Substitutions in a minibinder against a Bacillota lyase/dioxygenase

The target is a lyase/dioxygenase from Bacillota, or possibly one domain of it.

Target sequence: MIINKIGKVTIYVKDQEDAKDFWLNKVGFVLKFEQPMGPDFSWIEVGPSEDEFTTLVLYSREAMEQHDPSKIAHPSILFSTSDIESAYEKLKQNGVEVGEMLRMPFGNMFSFKDQDGNDYILREDK

Starting minibinder: SDKEEEKEAVKLIEKIQDAMEEVADNPDDSKAYKKAKKLFKEFLDKYGNSSVLKSQLEMFKIAIADFMEEVGNISPQAFQLFQEFLNKLQ

The predicted pose of the binder on its target:
Amino acid sequence: MIINKIGKVTIYVKDQEDAKDFWLNKVGFVLKFEQPMGPDFSWIEVGPSEDEFTTLVLYSREAMEQHDPSKIAHPSILFSTSDIESAYEKLKQNGVEVGEMLRMPFGNMFSFKDQDGNDYILREDK
Amino acid sequence: SDKEEEKEAVKLIEKIQDAMEEVADNPDDSKAYKKAKKLFKEFLDKYGNSSVLKSQLEMFKIAIADFMEEVGNISPQAFQLFQEFLNKLQ
Repeated sequence: MIINKIGKVTIYVKDQEDAKDFWLNKVGFVLKFEQPMGPDFSWIEVGPSEDEFTTLVLYSREAMEQHDPSKIAHPSILFSTSDIESAYEKLKQNGVEVGEMLRMPFGNMFSFKDQDGNDYILREDK
Repeated sequence: SDKEEEKEAVKLIEKIQDAMEEVADNPDDSKAYKKAKKLFKEFLDKYGNSSVLKSQLEMFKIAIADFMEEVGNISPQAFQLFQEFLNKLQ
């Protein structure tokens, strides 16, 4: 086996503090790592739990535009939950924009938007 | 409104999924194929080029792919029908 795990997925955010608020306080992720890297930006990683290996890197869009703007893209991410009805209501209660629930035989799904209007899919996997 | 259009699209998607299951369960039933094809055409005509429903279309493509993976020994005719629909959603 050449690759064992997906380690980090980068999203490019307009404002890192707004992104932290969204993922930590509205989605309920935990802060995995944060270190200042310059006067106006930090390295920030969040994830669903302390023991989840894969992290979401909340990278400053402005900083990447200065370094290599060709890297700025939004990845298609499908997140997993064990209780999609609870997740749907919690995200709504926290003011997150959610789409209509799509009920399918291999897992119900809905989309939600982050603070910058980027879309994600959440699917129930039991 | 966009929210109401999304609700109507979700209802039609769920009908199409039911029709796809009917074809997979009854691979020799020409009525099941006709019903599925009619619903596919209705969806493509109404929503095939919709920019408003991007997330719903992405989710539906995922659901179709999951369905085909799980029922991989369906008839070649049923598989081809589903693949043609999936390709037109691209």

The structures and binding outcomes here are all computed predictions, with no measurements behind them.

The first round makes the binder substitutions V10T and E14Q in helix 1, where Val10 rests on the target's Leu102 and Glu14 hydrogen-bonds to the backbone of the target's Arg103. Does the pair improve predicted binding, or is it a liability? It is a liability, so the starting design remains the parent, the design on which further substitutions are made. Gln14 keeps the hydrogen bond, but Thr10 leaves Leu102 and only grazes the target's Glu100 and Met101. A polar hydroxyl probably suits the leucine less well than valine's methyl group does.

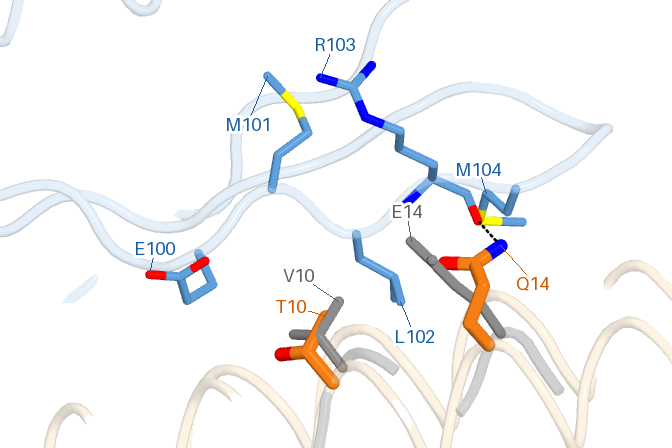
V10T and E14Q beside target residues Glu100 to Met104, with old side chains gray, new ones orange and the target's residues blue. The close-ups each come from a single predicted structure, whose polar contacts are dashed; the description keeps to bonds found in a majority of the models.

K7N and E14F replace Lys7, which lies against the target's Glu100, and Glu14, with its bond to the target's backbone. If only variants with better predicted binding merit the budget, does this one qualify? It doesn't; predicted binding drops sharply. The binder can no longer be placed reliably. Losing both a charge complementary to Glu100 and a hydrogen bond may be responsible.

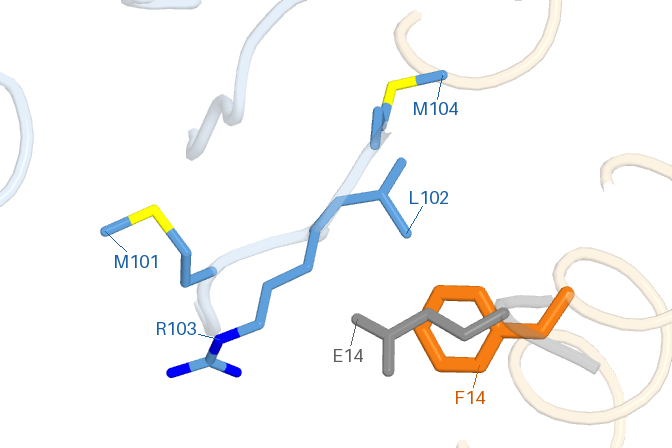
E14F beside the target's Met101, Leu102, Arg103 and Met104.

I13V and A63S change Ile13, which touches the target's Leu102 and Met104, and Ala63 in helix 3, which also meets Met104. How do they alter recognition of the target? Predicted recognition is about the same, and the parent stays. Val13 reaches only Leu102, while Ser63 still meets Met104. Both changes in size are small, which may explain the tolerance.

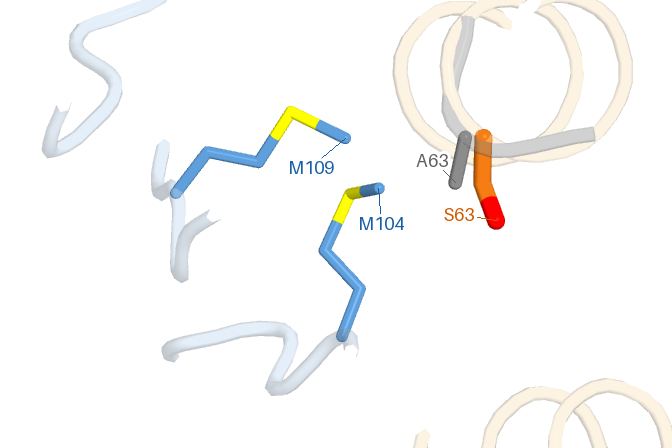
A63S with the target's Met104 and Met109.

E6Y comes with A63G. The binder's Glu6 touches the target's Gly99 and Glu100, bonding to the latter's backbone despite their like charges, and Ala63 sits on the target's Met104. Does the pair weaken or strengthen the modelled grip? It weakens it greatly, leaving no dependable binding arrangement. Tyrosine may fail to reproduce the hydrogen bond, and glycine may loosen helix 3, but their effects cannot be separated.

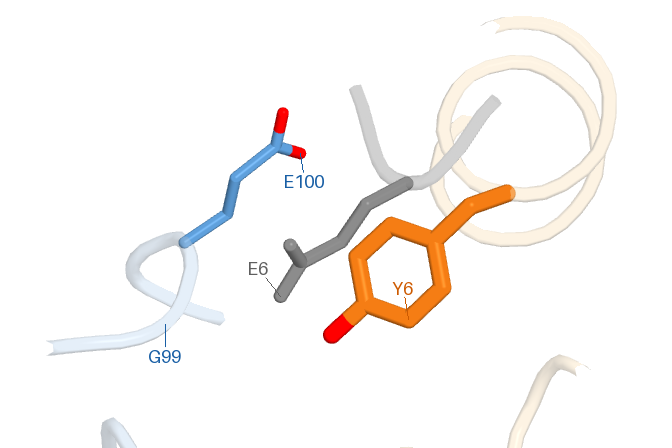
E6Y beside the target's Gly99 and Glu100.

E14M and E58D replace Glu14, bonded to the target's Arg103, and Glu58, which leans on the target's Ile121. Are they a help to predicted binding or a liability? They are a liability. Met14 touches Arg103 without the hydrogen bond, the shorter Asp58 scarcely reaches Ile121, and the binder's Val10 leaves the target's Leu102. Losses on both helices probably add up.

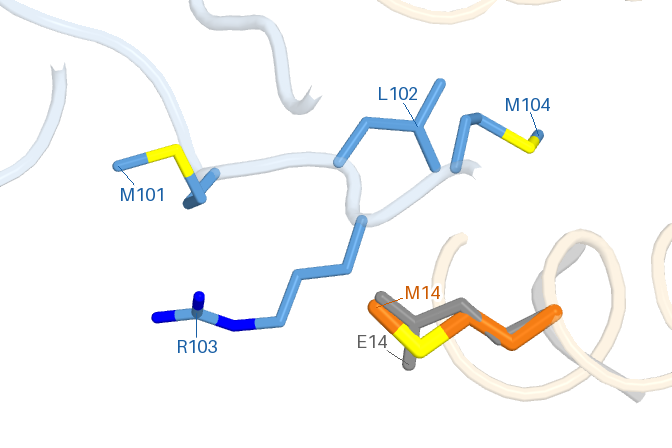
E14M with target residues Met101 to Met104.

V10F and I62M alter two hydrophobic binder residues, Val10 on the target's Leu102 and Ile62 on the target's Leu78. Does this variant earn a place in the budget? It doesn't; predicted binding goes down. Both keep their target partners, with Phe10 adding Glu100 and Met62 adding Met109 and Ile121. However, the binder's Ile13, Glu14 and Gln17 each lose an interaction, suggesting that the bulky ring displaces helix 1.

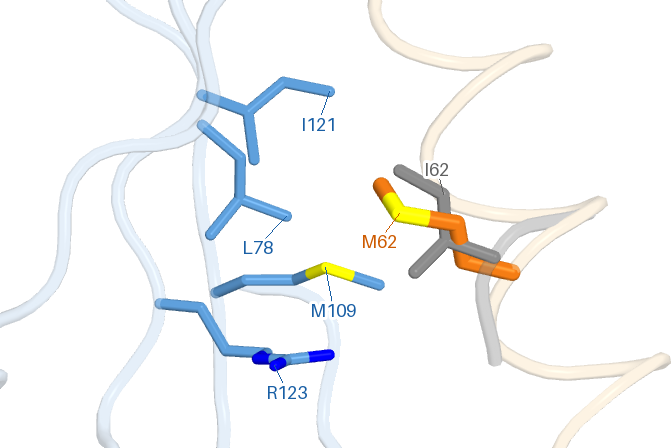
I62M among the target's Leu78, Met109, Ile121 and Arg123.

S55P and Q56L change neighbours in helix 3. Ser55 brushes the target's Ser111 and Asp119, and Gln56 hydrogen-bonds to the backbone of the target's Glu100. How does predicted recognition respond? It improves, and this variant becomes the parent. Pro55 settles against Asp119 and Leu56 against the target's Leu102, while the binder's Ile62 gains the target's Met109. Added hydrophobic burial seems to outweigh the hydrogen bonds lost at binder positions 56 and 14.

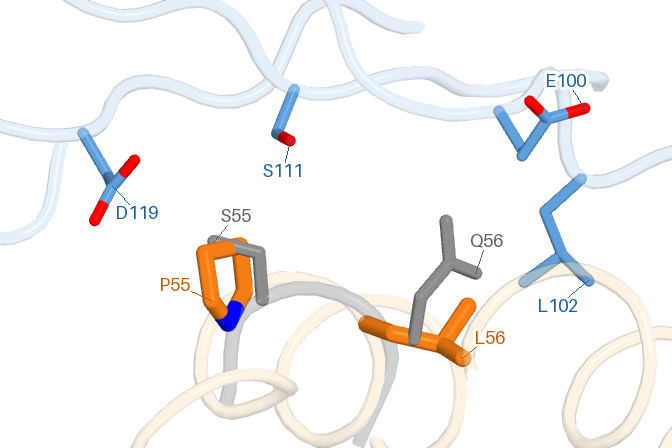
S55P and Q56L with the target's Glu100, Leu102, Ser111 and Asp119.

E21M and E70A remove two binder glutamates, Glu21 at the fringe of the target's Pro105 and Glu70 against the target's Phe106. Is the expected grip weaker or stronger? It is weaker. Met21 finds no lasting partner, and although Ala70 still meets Phe106, the binder's Val71 no longer does. Alanine may cover the ring less well than a longer side chain.

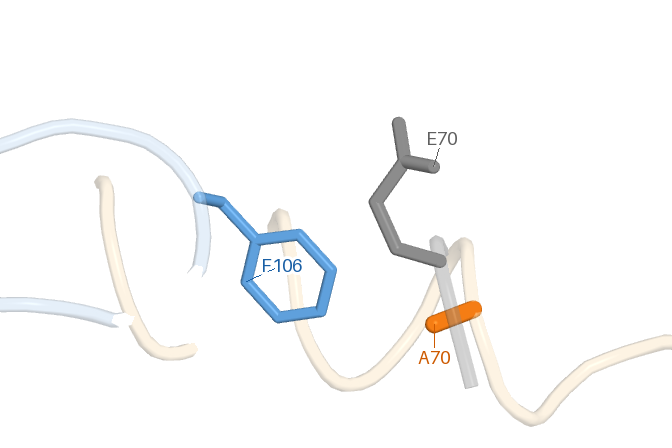
E70A beside the target's Phe106.

Q17G removes a side chain lying across the target's Met104 and Pro105, while F79Y changes a helix 4 residue with no stable target contact. Does the pair improve predicted binding or harm it? It improves it, and both substitutions enter the parent. Gly17 hardly meets Met104, and Tyr79 still has no regular partner. The binder's Glu14, however, regains its bond to the target's Arg103, and its Glu21 now rests on Pro105. Less bulk at position 17 may let helix 1 sit closer, though a contribution from Tyr79 cannot be excluded.

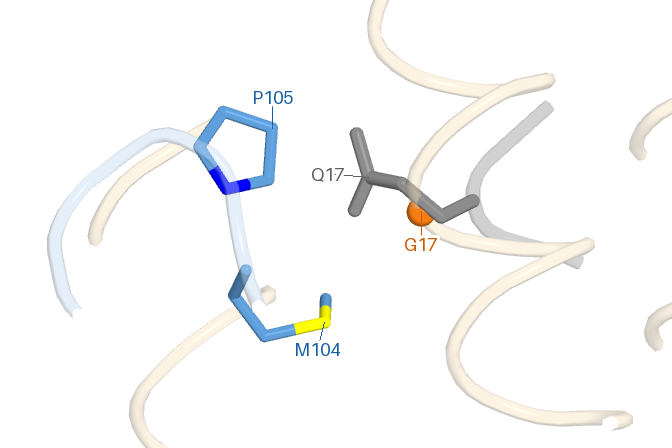
Q17G beside the target's Met104 and Pro105.

E58V and M59W come next. The binder's Glu58 now only skims the target's Ile121, whereas Met59 nestles among the target's Leu102, Met109, Phe110 and Ile121. Does the pair qualify as an improvement worth paying for? It doesn't; predicted binding falls steeply, and no trustworthy placement emerges. A rigid tryptophan is plausibly too large for a pocket that flexible methionine fills, although Val58 may share the blame.

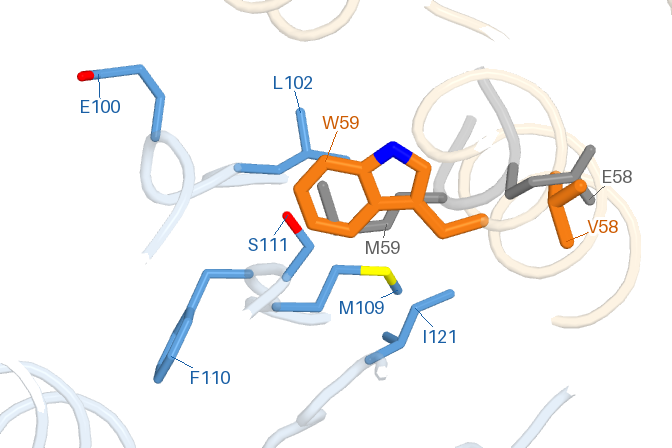
E58V and M59W with the target's Glu100, Leu102, Met109, Phe110, Ser111 and Ile121.

E14Q and E70A change Glu14, which touches the target's Leu102 and Arg103 and bonds to the latter's backbone, and Glu70, on the target's Phe106. What happens to modelled recognition? It worsens. Gln14 preserves the bond, but the binder's Ala70 and Asp66 lose Phe106, and its Val10 loses Leu102. Each substitution has appeared in another unfavorable pair, so either could contribute to the thinner hydrophobic coverage.

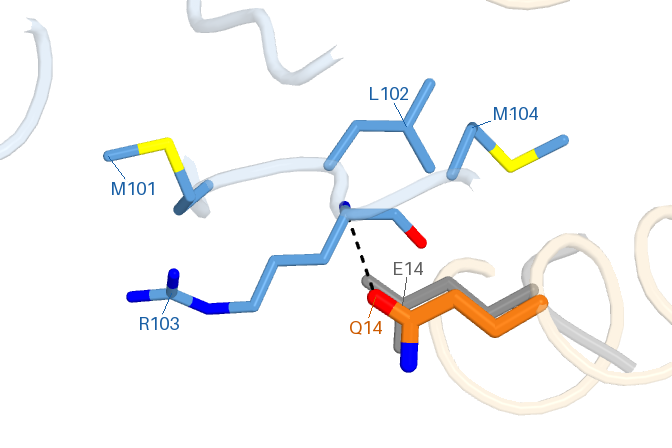
E14Q beside target residues Met101 to Met104.

E21M and A63S are tried together, with the binder's Glu21 now on the target's Pro105 and Ala63 on the target's Met104. Do they loosen or tighten the predicted grip? They tighten it, and both are carried into the parent. Met21 spans the target's Pro105 and Phe106, while Ser63 keeps Met104. Methionine suits these nonpolar rings, yet it found no partner in the round with E70A, so its value probably depends on context, such as having Gly17 or retaining Glu70 in the binder.

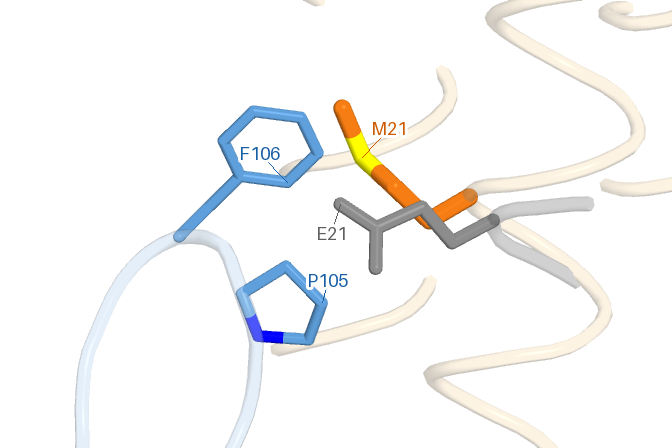
E21M with the target's Pro105 and Phe106.

E14S shortens the side chain bonded to the target's Arg103, and I62R replaces an isoleucine against the target's Leu78 and Met109. Is this an asset for predicted binding or a liability? It is a severe liability. Ser14 loses regular contact, Arg62 retains only Leu78, and the binder's Val10 slips off the target's Leu102. Serine is probably too short to reach the backbone, and arginine brings a charge to a greasy patch.

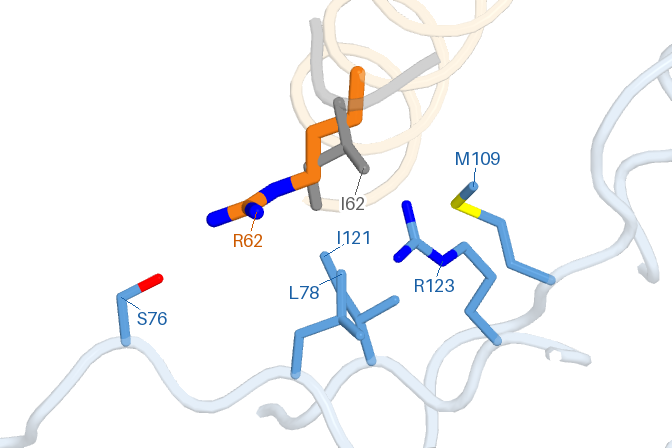
I62R among the target's Ser76, Leu78, Met109, Ile121 and Arg123.

E14Y and S63W put aromatic rings in place of Glu14, on the target's Arg103, and Ser63, on the target's Met104. Would a budget reserved for better binders cover this variant? It wouldn't; predicted binding is far lower. Both rings touch Met104, and both residues bond to the target's backbone, Tyr14 at Arg103 and Trp63 at Pro105. Trp63 also reaches the target's Phe106, but the binder's Met21 and Asp66 lose that ring, and its Phe67 loses Pro105. The newcomers appear to crowd out existing contacts.

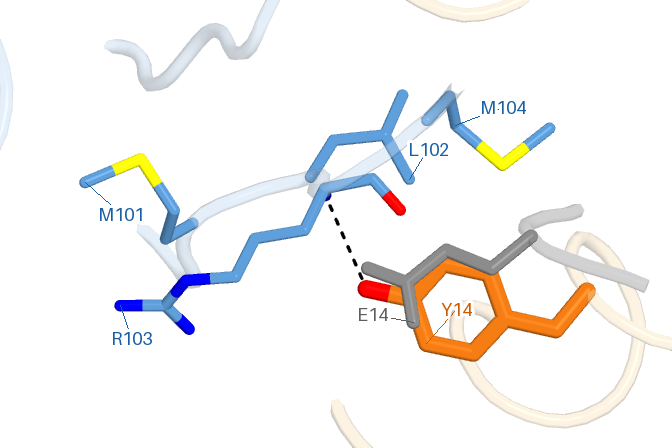
E14Y with target residues Met101 to Met104.

I13V trims the isoleucine touching the target's Leu102 and Met104, and E14Q neutralizes the glutamate bonded to the target's Arg103. How is recognition affected? It is essentially unchanged in the prediction, and the parent stays. Val13 keeps both partners, and Gln14 keeps the bond while also touching Leu102. A backbone hydrogen bond needs no charge, which may explain why glutamine serves here.

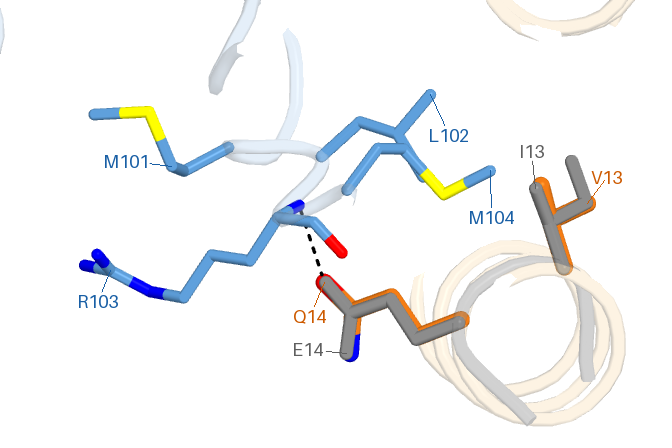
I13V and E14Q beside target residues Met101 to Met104.

F67L and E70I alter helix 3 where Phe67 covers the target's Pro105 and Phe106 and Glu70 flanks Phe106. Do they weaken or strengthen the computed grip? They weaken it markedly. Leu67 holds only Phe106, Ile70 has no lasting contact, and the binder's Asp66 leaves Phe106. Uncovering this target loop is the likely cost.

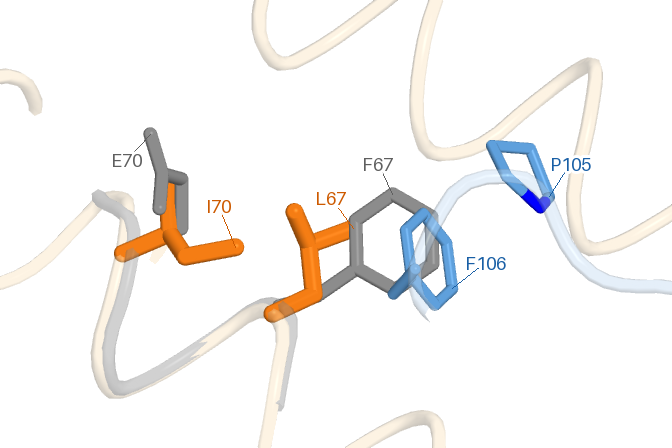
F67L and E70I with the target's Pro105 and Phe106.

E14M and G17I replace Glu14, bonded to the target's Arg103, and Gly17, which only grazes the target's Met104 and Pro105. Do they help predicted binding or hinder it? They hinder it badly. Ile17 now lies against both residues, but Met14 lacks the hydrogen bond, and the binder's Val10, Ile13 and Met21 lose the target's Leu102, Met104 and Phe106, respectively. This fits the idea that bulk at position 17 props helix 1 away.

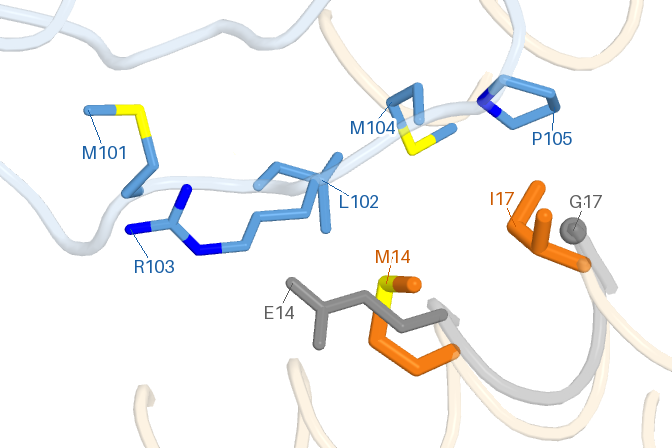
E14M and G17I beside target residues Met101 to Pro105.

K3R changes a lysine that skims the target's Glu100, and M59F changes the methionine among the target's Leu102, Met109, Phe110 and Ile121. Does this variant make the cut for funding? It doesn't; expected binding goes far down. Arg3 has no stable partner, and Phe59 trades Leu102 for the target's Ser111. The binder's Leu56 also loses Leu102, and its Ile62 loses Met109, suggesting that a stiff ring in this pocket disturbs its neighbours.

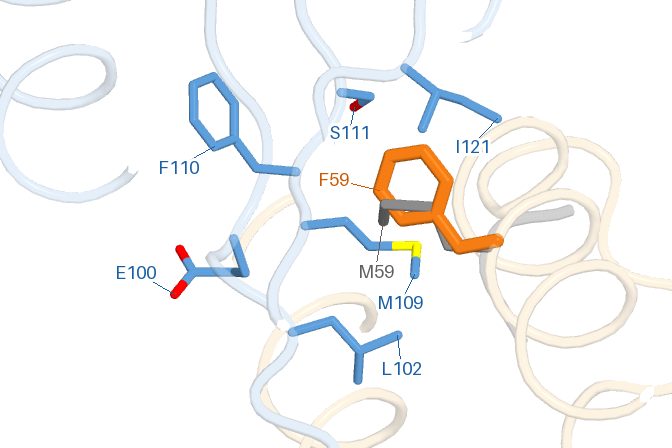
M59F with the target's Glu100, Leu102, Met109, Phe110, Ser111 and Ile121.

P55I and F67I replace Pro55, on the target's Asp119, and Phe67, on the target's Pro105 and Phe106. How do they change recognition? Predicted recognition is about the same, so the parent is kept. Ile55 adds the target's Ser111 and Ile121, and Ile67 retains both partners, but the binder's Leu56 leaves the target's Leu102 and its Asp66 leaves Phe106. Gains and losses seem to cancel.

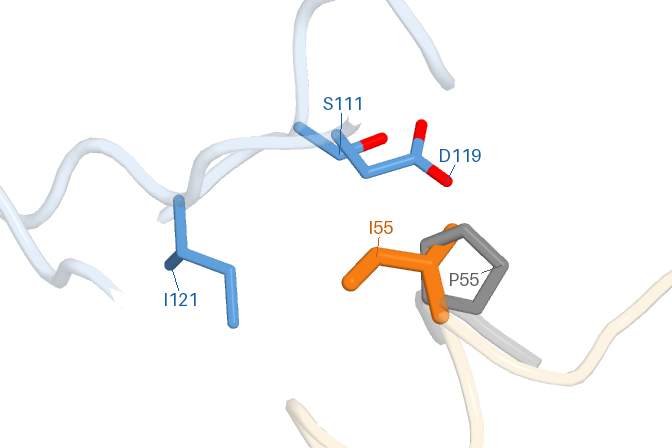
P55I with the target's Ser111, Asp119 and Ile121.

The best design overall carries Q17G, E21M, S55P, Q56L, A63S and F79Y. It is predicted to bind far better than the starting design, with a confidently modelled interface.

Final sequence: SDKEEEKEAVKLIEKIGDAMMEVADNPDDSKAYKKAKKLFKEFLDKYGNSSVLKPLLEMFKISIADFMEEVGNISPQAYQLFQEFLNKLQ

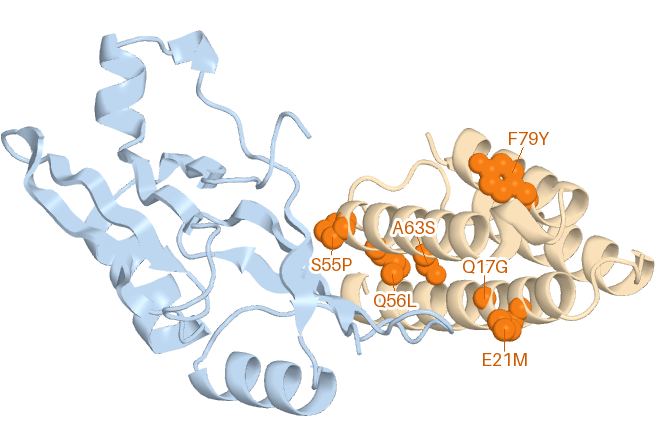
The whole final complex, with the target pale blue, the binder pale orange and side chains that differ from the start shown as orange spheres.

The predictions favor a binder that covers the target's loop from Glu100 to Phe106 and the nearby hydrophobic strand residues without crowding them. Because substitutions came in pairs, preferences at single positions are inferences.

On binder helix 1, they favor Glu6 and Lys7 beside the target's Glu100, and modest aliphatic residues at 10 and 13 against its Leu102. Every round in which position 10 loses that leucine fares worse. Position 14 suits glutamate, or in some settings glutamine, reaching the backbone of the target's Arg103. Glycine at 17 goes well with methionine at 21, which covers the target's Pro105 and Phe106.

On binder helix 3, they favor Pro55 with Leu56, flexible methionine at 59 in the hydrophobic pocket, isoleucine at 62 against the target's Leu78 and Met109, and alanine or serine at 63. Around the target's Phe106, they favor phenylalanine or perhaps isoleucine at 67, together with Glu70 and Asp66, the latter also forming a salt bridge with the target's Arg123.

The predictions argue against aromatic residues at binder positions 6, 10, 14, 59 and 63, arginine at 62, glycine at 63, bulk at 17 and replacing Glu70. A side chain that gains contacts of its own is seldom favored when its neighbours lose theirs.